# Mutating a nanobody against a Bacillaceae DUF1659 domain-containing protein

The target, a DUF1659 domain-containing protein from Bacillaceae: MAQTLIQNSQLRLVFELGTDENGKMKYKNKNFNNIKTSATAEQLLSVAQAIASLQIYPLTQVERNDKHLVTN

The starting binder, a 121-residue nanobody (VHH): QGQLVESGGGLVQPGGSLRLSCADAGDGFIMYTMAWYRQAPGKERELVARIYIAGNTKYADFVKGRFTISRDNAKSTLYLQMNSLKPEDTAMYYCAREDLSGNYSEYIRYWGQGTRVTVSA

Predicted complex (target, then binder):
Amino acid sequence: MAQTLIQNSQLRLVFELGTDENGKMKYKNKNFNNIKTSATAEQLLSVAQAIASLQIYPLTQVERNDKHLVTN
Amino acid sequence: QGQLVESGGGLVQPGGSLRLSCADAGDGFIMYTMAWYRQAPGKERELVARIYIAGNTKYADFVKGRFTISRDNAKSTLYLQMNSLKPEDTAMYYCAREDLSGNYSEYIRYWGQGTRVTVSA
Repeated sequence: MAQTLIQNSQLRLVFELGTDENGKMKYKNKNFNNIKTSATAEQLLSVAQAIASLQIYPLTQVERNDKHLVTN
Repeated sequence: QGQLVESGGGLVQPGGSLRLSCADAGDGFIMYTMAWYRQAPGKERELVARIYIAGNTKYADFVKGRFTISRDNAKSTLYLQMNSLKPEDTAMYYCAREDLSGNYSEYIRYWGQGTRVTVSA
């Protein structure tokens, strides 16, 4: 019987850098691998807000990317 | 996606004030960029104000200090304080949750049902 098991989590912070010369909005990602799979949304936001406070660009999105193993 | 419910609209005289609220019944409100948009009859929906996850704000040029966007993460509620209202502010006002697309090229928006603001003598 097949199932999925959460194996790994990544936290990704996305910052809005402003428009380039052509008016196109630019973004930058900061990835944090190997986040505990038990991490809560509140914990992730707390970390994200702390990092956002140390730099000048607005934090526009916080993502959690989970890897799942498909197994028996 | 969560459910967004706007309230606080109504009829107000020019120069008056209204405070709009948007309750997010979904999970994870604190993880999202939130915005207010408006749509006047016969016009395209346009950004009024945006508040980012860490509290930075951005306003449309026509706001000119008259409106203030804020969020209360403990109550999962977005606000728009509108002062010095003008007849041209008459519109349906929508709360939006904004996610970046998977290729980070544009925002994808999840809309509320809207609340009507009418500014007339």

The site spans a helix (target L45 and Q49), a stretch of loop (target P58 and L59) and a strand surface where target V14 and Y27 lie among the polar R12, E16, N29, T60, Q61 and E63. The binder's CDR1 reaches the helix and the strand around target T60, CDR2 sits along the loop and that same strand, and CDR3 covers the strand surface. Numbering is sequential along each chain and follows no antibody scheme.

All structures and binding effects here are computed, not measured. Each candidate is made from the incumbent, the best design so far, and compared with it. Mutations always refer to binder residues.

## 1. I30Y/L100T

As a variant of the starting design, I30Y/L100T is predicted to be a much weaker binder. Originally, binder I30 in CDR1 rests against target L45, while binder L100 in CDR3 packs against target V14, Y27 and Q61 and hydrogen-bonds to Q61 through its backbone. The variant cannot be placed reliably on the target. Tyrosine may be too bulky or threonine too short and polar, but this pair cannot separate the two.

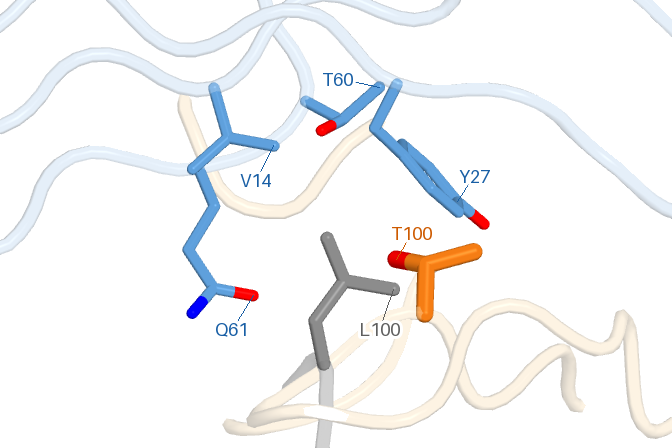
L100T with target V14, Y27, T60 and Q61, showing the old side chain in gray, the new one in orange and target residues in blue. Here and below, any dashes link polar atoms that lie close in one sampled model; some don't hold up in repeat predictions, and the text doesn't count them.

## 2. E106N

Carrying E106N, the modelled complex appears about as stable as the incumbent. Neither glutamate nor asparagine at this CDR3 position keeps a lasting contact with the target, which may be why removing the charge matters little. The mutation is not kept.

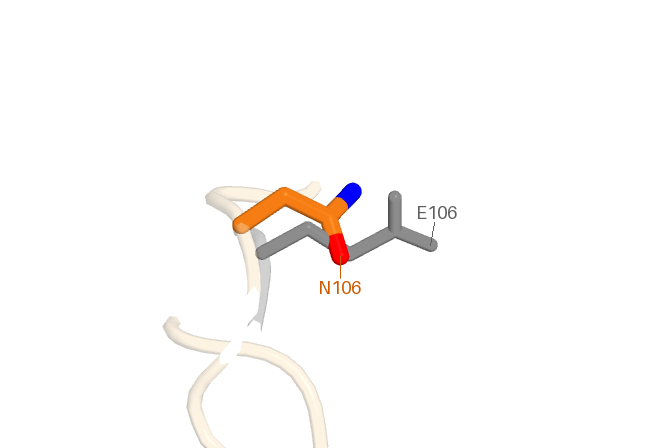
E106N, with no target residue near enough to draw.

## 3. L100R

When L100R is introduced, predicted binding declines. Leucine lies against target V14, Y27 and Q61, whereas the arginine variant has no dependable binding geometry. A charged group is plausibly a poor match for the nonpolar surfaces of that valine and tyrosine, and the binder keeps L100.

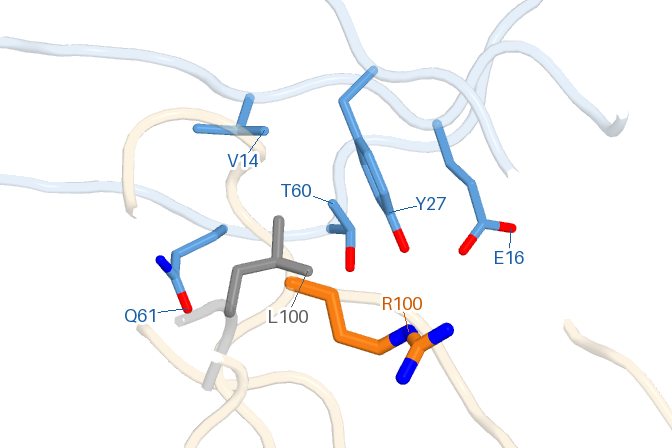
L100R laid onto the earlier design's pose, with target V14, E16, Y27, T60 and Q61.

## 4. Y52K/A54Y

If we introduce Y52K/A54Y, we can expect much looser binding. In CDR2, binder Y52 hydrogen-bonds to target E16 and packs against E16, P58, L59 and T60, while binder A54 only grazes target A52 and L59. The variant's placement is too uncertain to assign contacts. Lysine could in principle pair with the glutamate but lacks a broad ring, and a tyrosine at 54 may crowd the interface. Either could be responsible, and neither is kept.

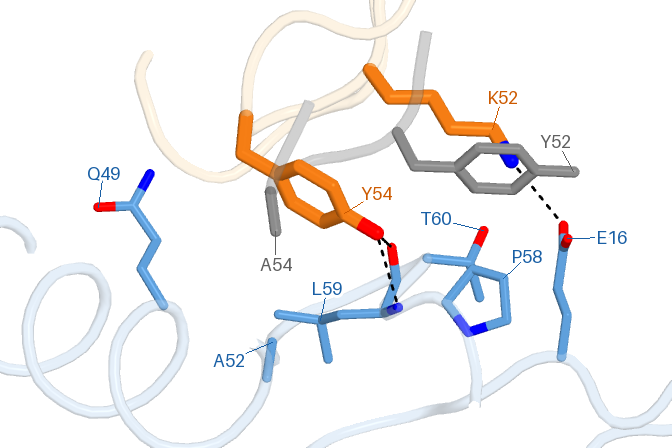
Y52K/A54Y with target E16, Q49, A52, P58, L59 and T60.

## 5. Y52L

Y52L is predicted to render the binder less potent at binding the target. No clear docked arrangement emerges. Leucine is hydrophobic, but it has neither a hydroxyl for target E16 nor a flat ring to lay against target P58 and L59, which suggests that hydrophobicity alone is not enough here. The tyrosine stays.

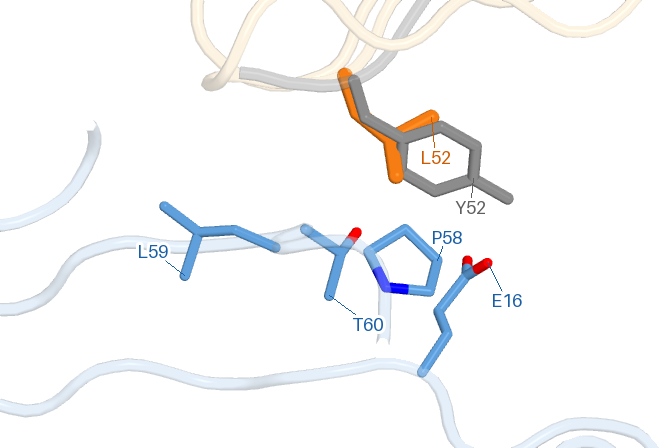
Y52L with target E16, P58, L59 and T60.

## 6. Y107H

The Y107H variant is predicted to bind about as effectively as the incumbent. Binder Y107 in CDR3 hydrogen-bonds to target E16 and T60, while the shorter histidine merely brushes target Y27. Binder T33 also loses a hydrogen bond to target T60, and binder L100 loses its packing against target V14. The contacts do not explain why these losses cost so little. The incumbent is unchanged.

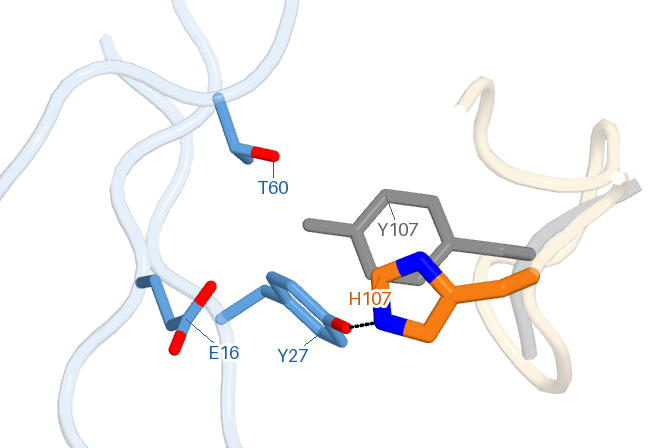
Y107H with target E16, Y27 and T60.

## 7. M31F

With M31F, the modelled complex appears more stable than the incumbent. Methionine at this CDR1 position touches target L45 and V62. Phenylalanine keeps L45 and trades V62 for target A41, so its packing is now all on the helix. A rigid ring probably covers this nonpolar patch better than a flexible chain does. M31F is carried forward.

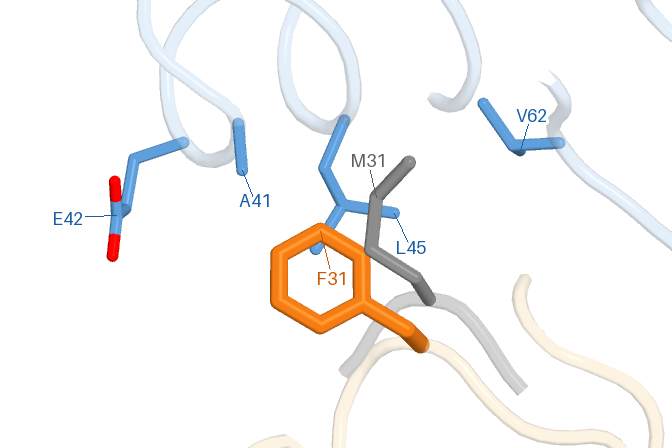
M31F with target A41, E42, L45 and V62.

## 8. L100H

When L100H is added to the new incumbent, predicted binding falls sharply. Here the leucine packs against target V14 and Y27, with its backbone hydrogen-bonded to target Q61. The histidine variant has no trustworthy placement and is dropped. Like threonine and arginine, histidine is more polar than leucine, so the simplest inference is that this spot prefers a nonpolar side chain.

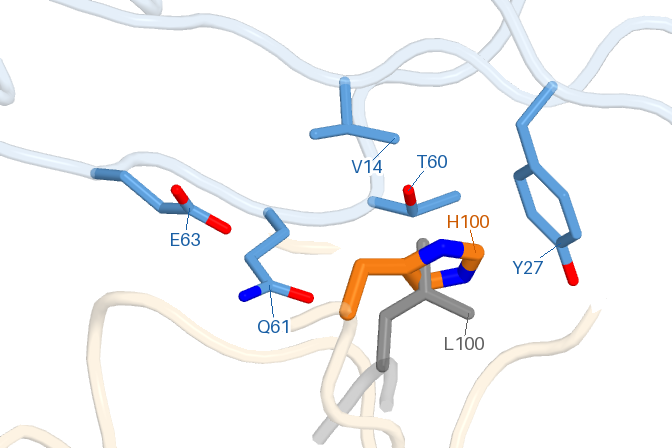
L100H with target V14, Y27, T60, Q61 and E63.

## 9. I30F/Y107F

If we introduce I30F/Y107F, the prediction is far looser binding. The first mutation enlarges the side chain resting on target L45, and the second removes the hydroxyl available for hydrogen bonds to target E16 and T60. How the variant would sit is unresolved. Y107H gives up those bonds at little cost, which casts some suspicion on the ring at 30, but neither mutation is tested alone. Both are dropped.

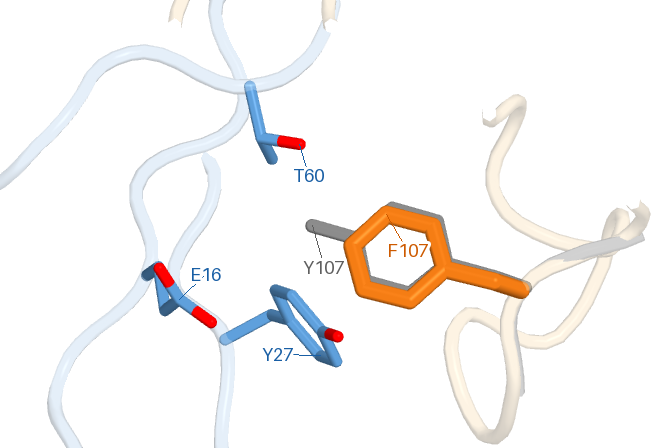
Y107F with target E16, Y27 and T60.

## 10. T33F

T33F is expected to make the binder far less potent at binding the target. Binder T33 in CDR1 hydrogen-bonds to both the backbone and side chain of target T60, and phenylalanine replaces those bonds with packing.

The effects spread: binder I30 loses target L45, and binder F31 loses target A41 and L45. New packing of binder Y32 on target L45 and binder Y107 on target Y27 does not compensate. The ring seems too large, shifting CDR1 out of its fit against the helix, and it is not kept.

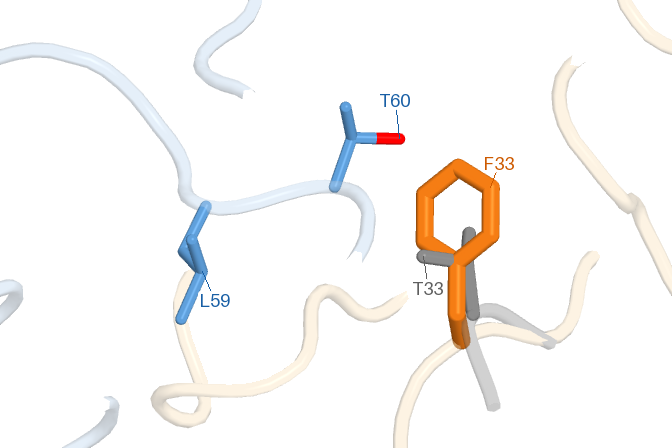
T33F with target L59 and T60.

## 11. F31D/I53L

As a variant of the incumbent, F31D/I53L is a much weaker predicted binder. Aspartate at 31 scarcely reaches target L45, where phenylalanine covers both A41 and L45. In CDR2, leucine at 53 preserves isoleucine's backbone hydrogen bond with target L59 and its packing on L59, T60 and Q61. It also adds contact with target V62 and a backbone hydrogen bond to target Q49.

Putting a charge by the nonpolar helix patch looks like the likelier problem, though the pair does not isolate it. The incumbent stands.

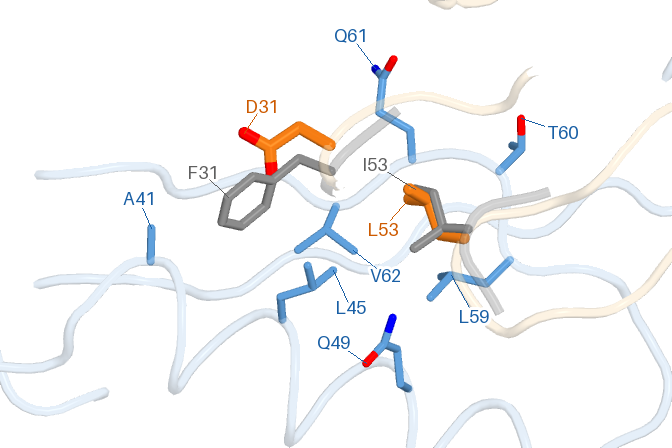
F31D/I53L with target A41, L45, Q49, L59, T60, Q61 and V62.

## 12. D99R

Carrying D99R, the computed complex appears more stable than the incumbent. This CDR3 position only skims target Q61, before and after. The visible gain is elsewhere, as binder K58 in CDR2 forms a salt bridge with target E16. Swapping a negative charge for a positive one may make the binder a better electrostatic partner for that glutamate, although any such link is indirect. D99R joins M31F in the incumbent.

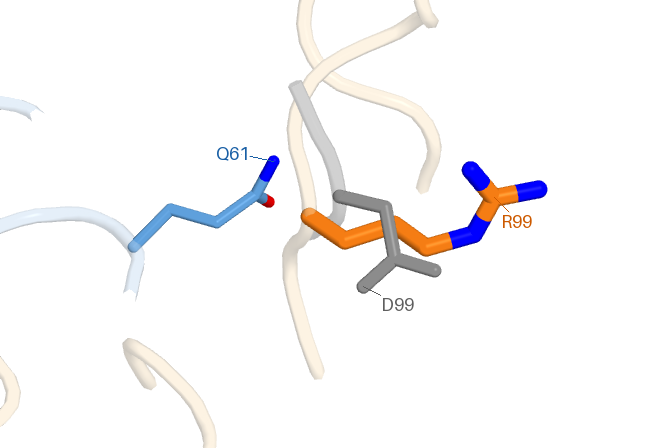
D99R with target Q61.

## 13. I30G

When I30G is introduced, predicted binding holds roughly steady. Removing the side chain reduces the packing on target L45 to a glancing touch, so that packing appears to contribute little, perhaps because binder F31 also covers this leucine. The incumbent stays as it is.

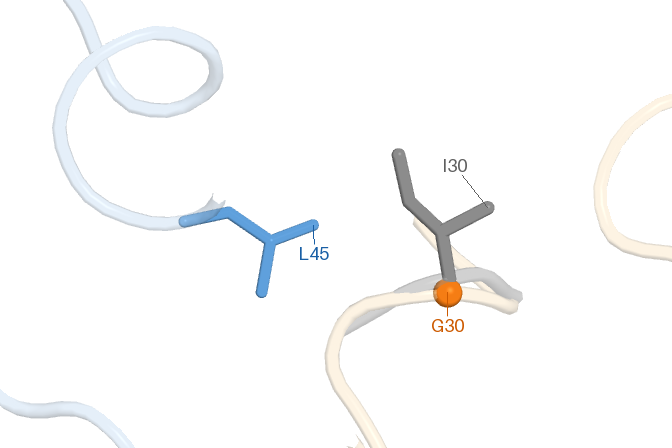
I30G with target L45.

## 14. I30V

If we introduce I30V, we can expect essentially unchanged binding. Valine is one carbon smaller than isoleucine and still sits against target L45. Together with glycine, it suggests that position 30 readily tolerates smaller residues. The mutation is not adopted.

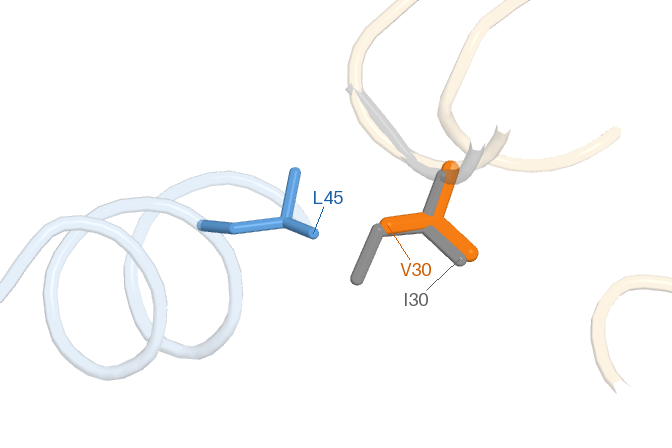
I30V with target L45.

## 15. Y52R

Y52R is predicted to leave the binder far less potent at binding the target. Tyrosine hydrogen-bonds to target E16 and lies along target P58, L59 and T60, while the arginine variant finds no convincing position. A nearby glutamate evidently does not guarantee that a positive residue will fit. With the lysine and leucine variants, this points to a need for tyrosine's combination of ring and hydroxyl, and the binder keeps Y52.

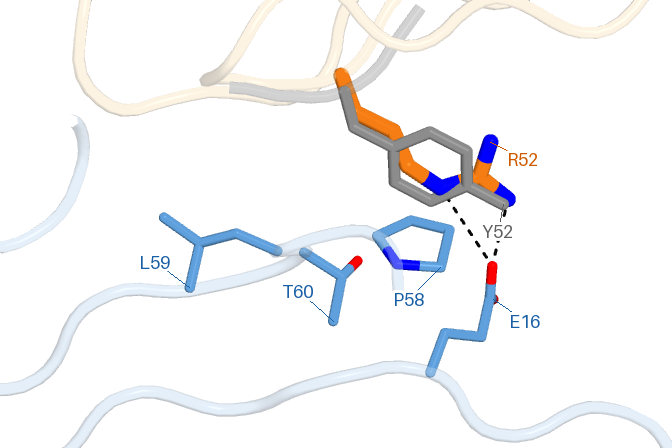
Y52R with target E16, P58, L59 and T60.

## 16. I30G/T33V

The I30G/T33V variant is predicted to be a stronger binder than the incumbent. Glycine again makes only faint contact with target L45, and valine exchanges threonine's hydrogen bonds to target T60 for packing against it.

Because I30G alone is neutral on this same incumbent, T33V probably supplies the gain, though the two could cooperate. Valine has nearly the size and shape of threonine, so it can presumably pack here without the disruption that phenylalanine brings. Both mutations are carried forward.

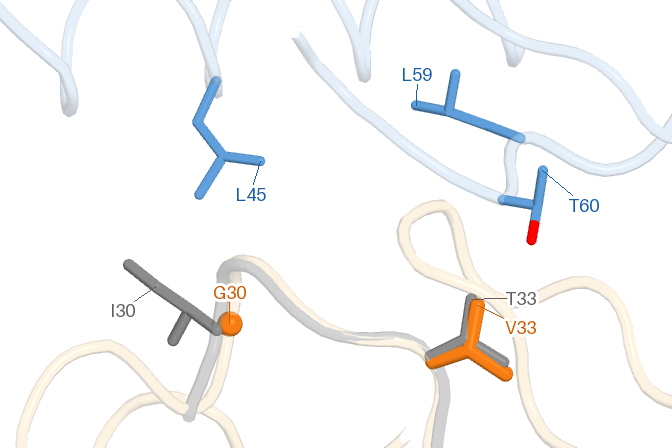
I30G/T33V with target L45, L59 and T60.

## The resulting design and what the target wants

The best design overall carries I30G/M31F/T33V/D99R. It is predicted to bind far better than the start, and its interface is modelled with confidence.

Its sequence: QGQLVESGGGLVQPGGSLRLSCADAGDGFGFYVMAWYRQAPGKERELVARIYIAGNTKYADFVKGRFTISRDNAKSTLYLQMNSLKPEDTAMYYCARERLSGNYSEYIRYWGQGTRVTVSA

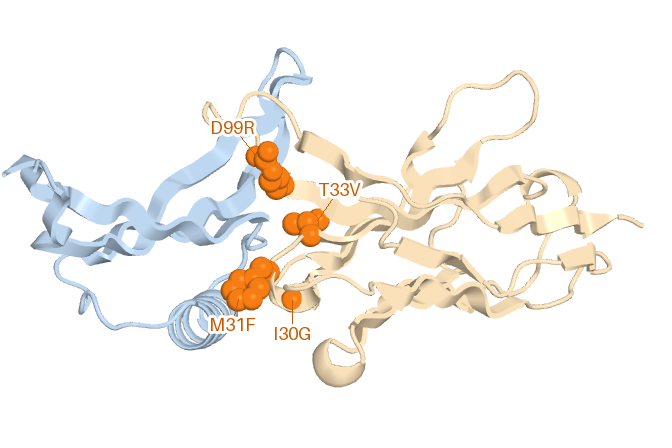
The whole final complex, with the target in pale blue, the binder in pale orange and the side chains that differ from the start as orange spheres.

In CDR1, the predictions favor a hydrophobic ring at binder 31, against target A41 and L45, and a compact nonpolar residue at binder 33, against target T60. Binder 30 can be small.

In CDR2, they favor tyrosine at binder 52, bridging target E16 and the loop at P58 and L59. Binder I53 packs along target L59 to Q61 and makes backbone hydrogen bonds to target Q49 and L59. Binder N56 rests on target P58, and binder K58 pairs with target E16, though neither is varied.

In CDR3, they favor arginine over aspartate at binder 99 and the nonpolar leucine at binder 100, which ends up against target Y27, T60 and Q61. Binder Y104, also never varied, packs on target V14, Y27 and E63 and hydrogen-bonds to E63. Binder Y107 hydrogen-bonds to target E16, but histidine is tolerated there.

The predictions argue against polar or charged residues at binder 100, replacing binder Y52, and a bulky ring at binder 33. On the weaker evidence of paired mutations, they also disfavor aromatics at binder 30 and an acidic residue at binder 31.